Biochemist: The target is an OsmC family protein.

Target sequence: MDYQINASSISNQDAEIQIKESAIAFGTTSKTAETLPNPAELLLGSFSACMLKNVERFSALMKFTYTKATVEVNAVRLENPPRMDNIEYNLTIYSQDQKLNPALLRKNLEKFGTIYNTLKLSCSISGTINKRENV

Starting minibinder sequence: NEIAEDMLEGMREEAEKLLAEAREDPGLIRDVKQEIEFLIAVAKDFEEFTEEDKKELTKMVENTLAKVEELEAKANQ

In silico complex, binder last:
Amino acid sequence: MDYQINASSISNQDAEIQIKESAIAFGTTSKTAETLPNPAELLLGSFSACMLKNVERFSALMKFTYTKATVEVNAVRLENPPRMDNIEYNLTIYSQDQKLNPALLRKNLEKFGTIYNTLKLSCSISGTINKRENV
Amino acid sequence: NEIAEDMLEGMREEAEKLLAEAREDPGLIRDVKQEIEFLIAVAKDFEEFTEEDKKELTKMVENTLAKVEELEAKANQ
């Protein structure tokens, strides 16, 4: 399957990206740097969405239940050239299901994640997966 | 082993669910096809599957994709 999206911006105004029926606001000006995501933060958002969507997929395939998943993602900005690296994630799965095997889930997320594997070509990626039985 | 058996059952159940969703709502066909492509990747490469499991599941999930493609063709008539 191929992907296509369109985006535009107007000078001195922040912008949004329309994807299907969803609009994603982001900042192109200094005025909104504290309130709207920048492109680096959108990249980490895409990585986070990849992880969370695949938790949902593998819950069905590995036959475990869960109530909530959260992920914190960090990365650094490097120079010469300006780029991102050292992506670190902390994924927490809230579940009382004994079938949830965090080590196996980690292997599946890292092996079958499209965005994960795309970023791994240029970045180091490391992280943790934790199971908690209560919120 | 129990891990592979659970995954085999989960793969079959998910493929059936996706086909049923495409039958009930043709507007979901594009998203269903994306999920079936993901299942094909897992069927081919899940480390606990034997080569026999990989062949059988890949064939089953590809047949599911073919059925969804037939539904897509009918919806476009």

Every structure and binding effect discussed here is computed rather than measured. What do the binder replacements E13Y and Q34S do?

Structural biologist: Predicted binding is essentially unchanged. In helix 1, tyrosine gives up E13's salt bridge to target K63, while in helix 2, serine touches target M1 as glutamine does. Binder R30 gains a hydrogen bond to the backbone of target D2, and binder E47 loses its bridge to target K107. The starting design remains the parent sequence.

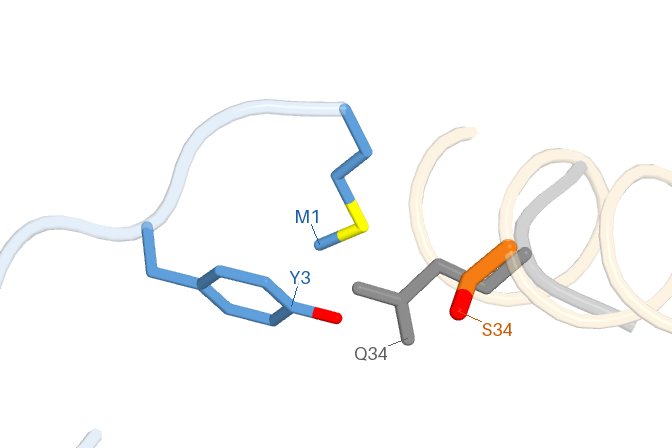
Binder replacement Q34S, with the old side chain gray, the new one orange, and target M1 and Y3 blue. Throughout, dashed lines are the polar contacts of just the one model drawn; the text goes by what most predictions agree on, which may be fewer bonds.

Biochemist: What about R30W in helix 2, with E47D in the following loop?

Structural biologist: Predicted binding is greatly improved. R30 only grazes target M1 and D2, whereas tryptophan rests against target Y3, plausibly burying more surface. The shorter acid at 47 switches its salt bridge from target K107 to K111, and binder F38 gains contact with target L61. Neither replacement can be credited alone, and both enter the parent sequence.

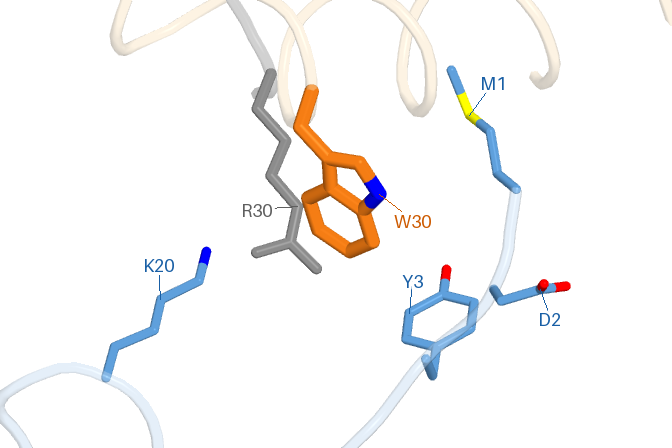
Binder R30W beside target M1, D2, Y3 and K20.

Biochemist: How does E9G with L39M fare?

Structural biologist: It underperforms in silico, so the parent stays. Glycine removes a salt bridge from helix 1 to target K63 and generally makes helices less stable. In helix 2, methionine loses leucine's hold on target L61, and neighbouring F38 shifts from that residue to target F112. Either replacement could be responsible.

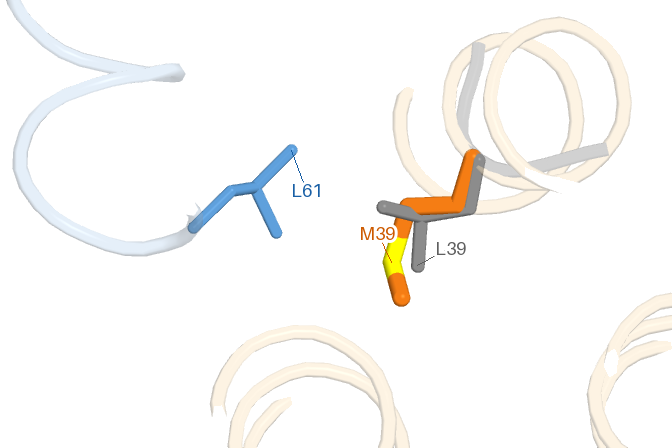
Binder L39M beside target L61.

Biochemist: And E37Y with F46Q?

Structural biologist: This pair is predicted to strengthen binding and is carried forward. In the loop, F46 lies against target L104 and N108, while glutamine instead hydrogen-bonds to N108, a natural pairing of amides. Position 37 meets target M1 either way, though a ring may suit methionine better than a carboxylate does. The gain could come from either site.

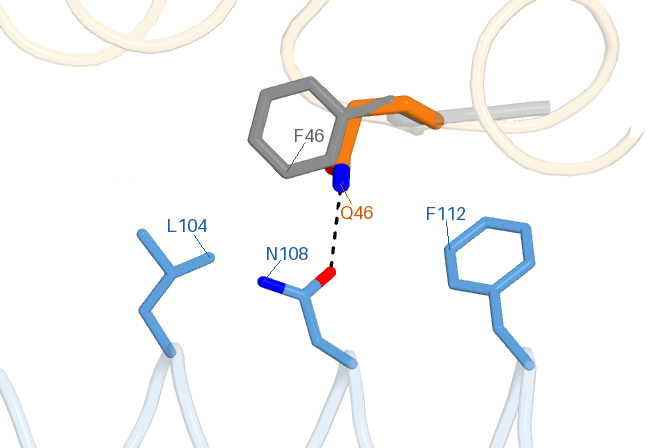
Binder F46Q with target L104, N108 and F112.

Biochemist: What happens with E35D and F38K, both in helix 2?

Structural biologist: The modelled interface deteriorates sharply, and the parent is kept. F38 nestles against target R57, F58 and L61. Lysine abandons the latter two and, despite a hydrogen bond to target T114, brings a positive charge close to R57, which is probably repulsive. The shorter D35 still pairs with target R57 but no longer with K53.

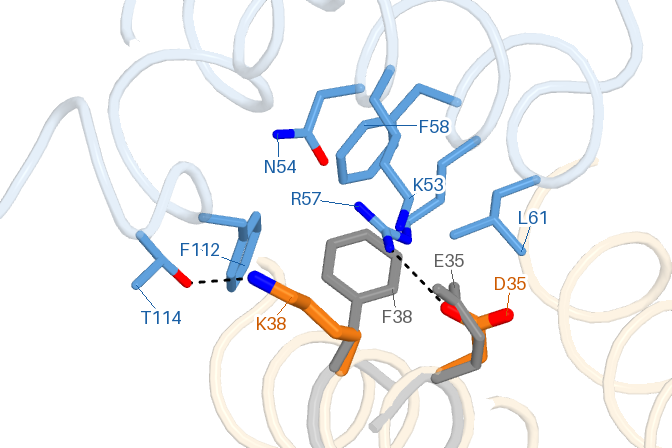
Binder F38K and E35D among target K53, R57, F58, L61 and T114.

Biochemist: How about F38L with L39V?

Structural biologist: Predicted binding is greatly reduced, so neither is adopted. Leucine at 38 touches target R57 and F112 but misses F58 and L61, and valine at 39 scarcely reaches L61. Salt bridges to target K20 and K53 also disappear. Both new residues are hydrophobic, which suggests that size and shape matter here too.

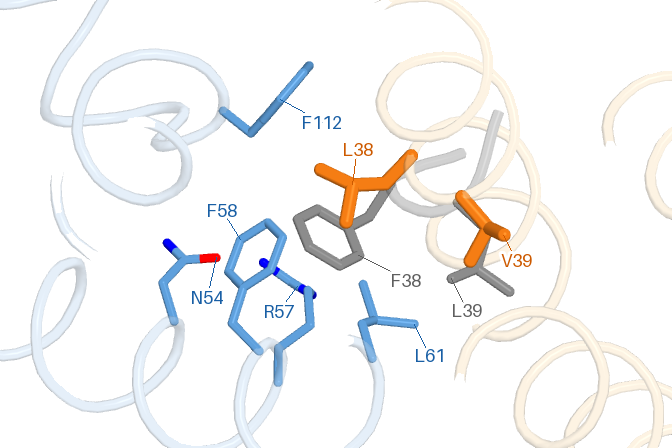
Binder F38L and L39V with target R57, F58, L61 and F112.

Biochemist: What do D6R and E9W do in helix 1?

Structural biologist: The predicted effect is about neutral, and the parent stands. The acids' salt bridges to target K99 and K63 are lost. In exchange, arginine lies along both lysines and hydrogen-bonds to the backbone of target M62, while tryptophan leans on K63. Lysine has a long hydrocarbon stem, so such packing may offset the lost charge pairs.

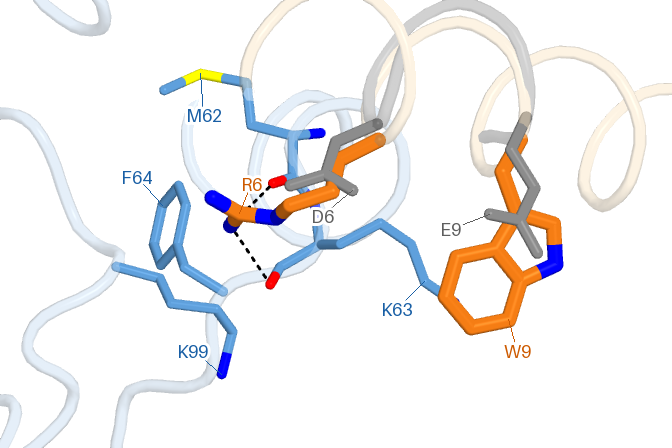
Binder D6R and E9W near target M62, K63 and K99.

Biochemist: And exchanging the aromatics, with W30F and F38W?

Structural biologist: That variant performs about level with the parent in silico and is not retained. F30 keeps the contact with target Y3 and adds D2. W38 preserves those with target R57, F58 and L61, and also touches F112 and hydrogen-bonds to its backbone, although binder V42 loses target F58. These rings seem able to cover much the same surfaces.

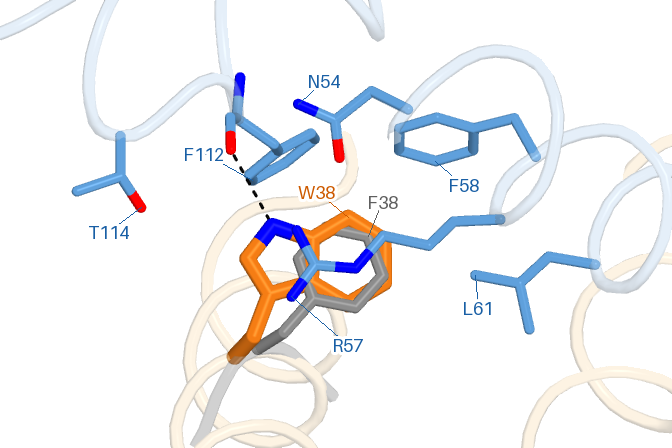
Binder F38W with target R57, F58, L61 and F112.

Biochemist: What comes of Q34E with I40L?

Structural biologist: The modelled interface improves, and this becomes the parent sequence. Q34 only brushes target M1 and Y3. Glutamate settles against both, hydrogen-bonds to Y3 and forms a salt bridge with target K53. Binder W30 also gains contact with target M1 and a hydrogen bond to the D2 backbone. Position 40 has no lasting target contact before or after, so the contacts point to E34, though no variant separates the two replacements.

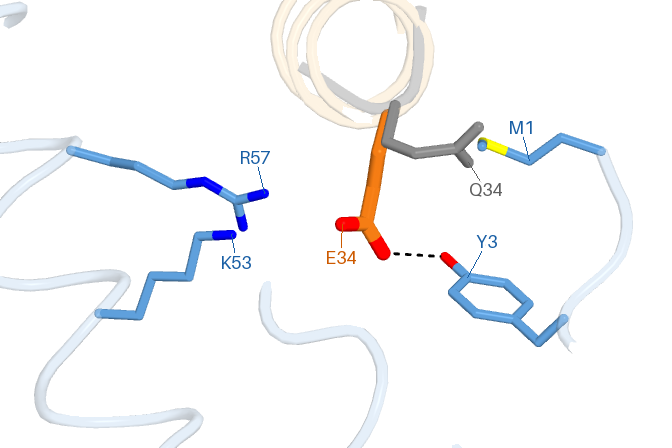
Binder Q34E with target M1, Y3, K53 and R57.

Biochemist: How do I3F and G10Y, in helix 1, compare?

Structural biologist: They are predicted to weaken binding and are left out. Both original residues hardly reach the target, whereas F3 meets target N101 and L104, and Y10 meets target A60 and L61. However, binder M11 loses target L61, and binder E9's packing and E13's salt bridge with target K63 vanish. The added bulk may displace the helix's existing contacts.

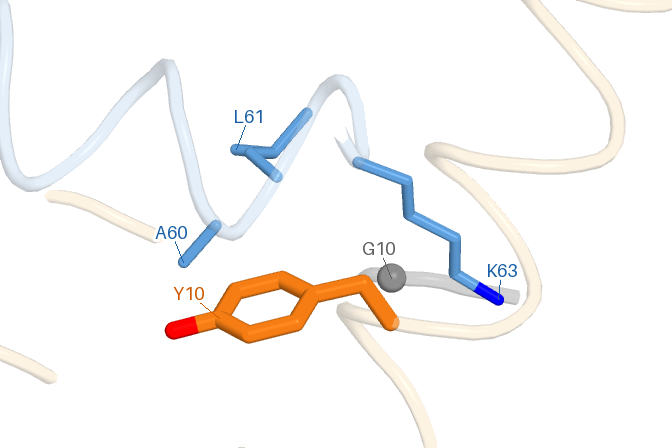
Binder G10Y near target A60, L61 and K63.

Biochemist: What about E34F with V42L?

Structural biologist: The predicted effect is strongly negative, so the parent stays. Phenylalanine still touches target M1 and Y3 but cannot supply the hydrogen bond to Y3 or the salt bridge to K53, and binder W30 loses its bond to target D2. Leucine at 42 keeps target F58 and F112 but loses L61. Lost polar bonds and altered packing may both contribute.

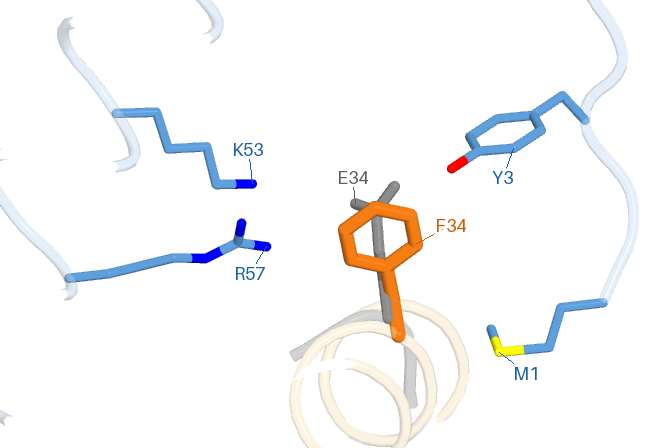
Binder E34F with target M1, Y3, K53 and R57.

Biochemist: And D45E in helix 2, with L57A in helix 3?

Structural biologist: Predicted binding is roughly unchanged, and the parent is kept. Either acid at 45 makes a backbone hydrogen bond to target K111 and rests on F112, and neither residue at binder position 57 engages the target steadily. Binder E34 loses its bridge to target K53 while M7 gains target F58 and L61, so that bridge may be dispensable or compensated.

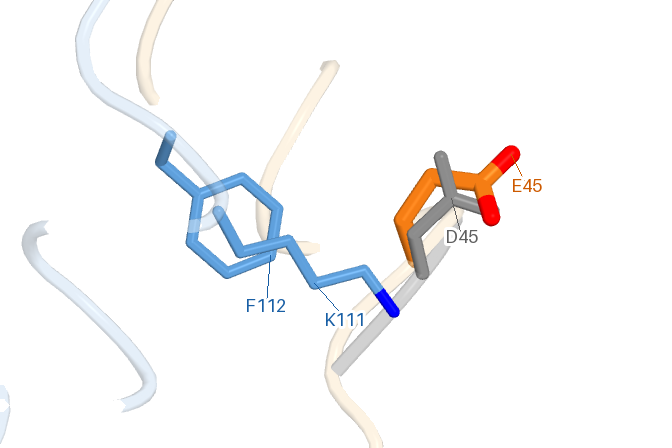
Binder D45E beside target K111 and F112.

Biochemist: What is the result for M7Y with L39F?

Structural biologist: It underperforms by a wide margin in silico and is set aside. M7 touches target M62 and L104, whereas tyrosine touches F58, L61 and M62 and hydrogen-bonds to target N108. F39 keeps leucine's contact with target L61. Yet binder E34 and E35 both lose their bridges to target K53, perhaps because the larger rings change how helix 2 sits.

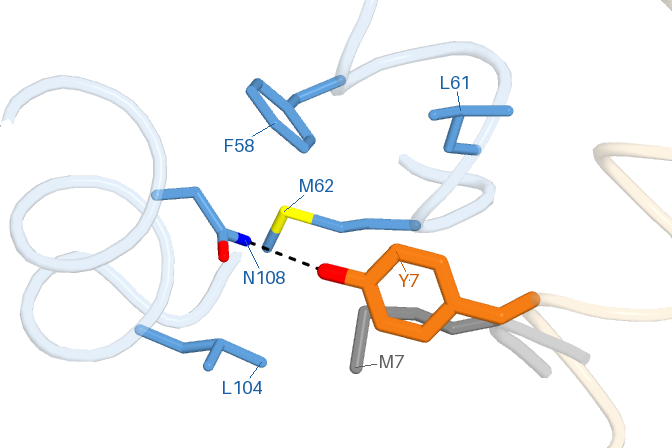
Binder M7Y among target F58, L61, M62, L104 and N108.

Biochemist: How does W30Y with Y37E do?

Structural biologist: Predicted binding is sharply reduced, and the parent stands. There, W30 and Y37 both touch target M1, and W30 also engages D2 and Y3. The variant cannot be placed reliably on the target, so contacts cannot explain the result. Earlier parents carry E37, but that does not settle which replacement costs more.

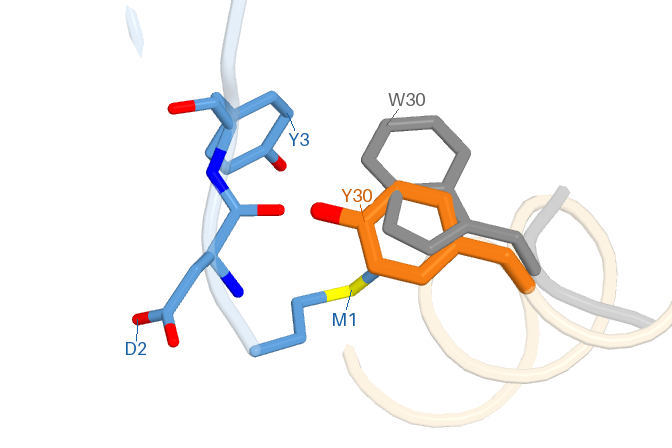
Binder W30Y, with the variant overlaid on the parent's pose, near target M1, D2 and Y3.

Biochemist: What do E34D and E35F give?

Structural biologist: The modelled interface deteriorates, so neither is kept. D34 pairs with target K53 and R57 and still touches M1, but loses glutamate's contacts with Y3. F35 lies against target R57 without E35's salt bridges to K53 and R57. A single short acid apparently cannot do the work of both glutamates.

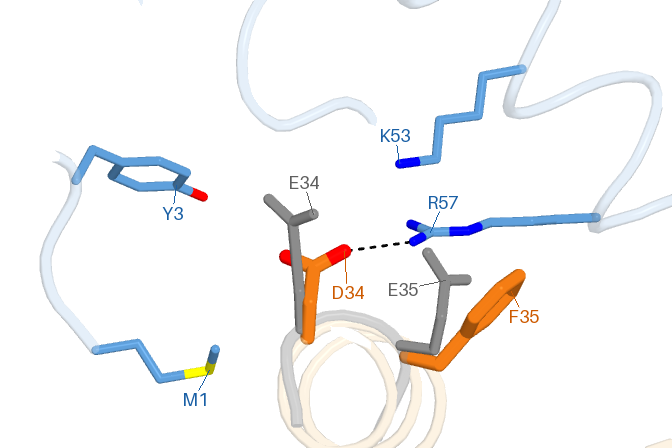
Binder E34D and E35F with target M1, Y3, K53 and R57.

Biochemist: And E35V with the loop replacement E48F?

Structural biologist: These are predicted to weaken binding greatly, and the parent is retained. Valine forfeits the bridges to target K53 and R57, only skimming the latter. Binder E34 picks up R57 but lets go of target Y3. Position 48 touches target L104 either way, so the missing charge at 35 is a plausible, though unisolated, cause.

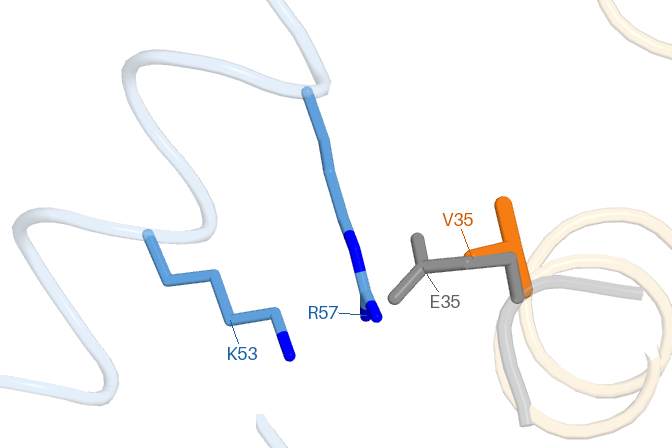
Binder E35V beside target K53 and R57.

Biochemist: Which design ranks highest overall?

Structural biologist: The one carrying R30W, Q34E, E37Y, I40L, F46Q and E47D. It far outperforms the start in silico, and its interface is predicted with confidence.

Final sequence: NEIAEDMLEGMREEAEKLLAEAREDPGLIWDVKEEIYFLLAVAKDQDEFTEEDKKELTKMVENTLAKVEELEAKANQ

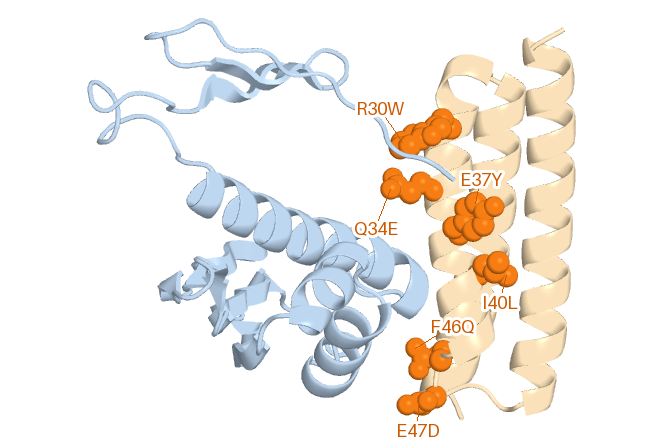
The whole final complex, with the target pale blue, the binder pale orange and side chains that differ from the start as orange spheres.

Biochemist: What does this target want from a binder?

Structural biologist: The predictions favor an interface carried mainly by helix 2, though paired replacements make each preference an inference. Target F58, L61 and F112 form a hydrophobic patch suited to an aromatic ring at binder position 38, supported by leucine at 39 and valine at 42. Binder W30 and Y37 cover the target's N-terminal residues. Glutamates at 34 and 35 answer the positive charge of target K53 and R57, with E34 also reaching target Y3.

In the binder's loop, the favored design offers an amide at 46 to target N108 and an acid at 47 to target K111. Helix 1 adds methionines at 7 and 11 against target M62 and L61, while its salt bridges from 6, 9 and 13 appear more replaceable.

The predictions disfavor variants that put a positive charge or a smaller aliphatic residue at 38, replace L39, shorten either glutamate at 34 and 35 or make it hydrophobic, or combine W30Y with Y37E. They also disfavor those adding rings at 3, 7 or 10, where new contacts come with the loss of existing ones.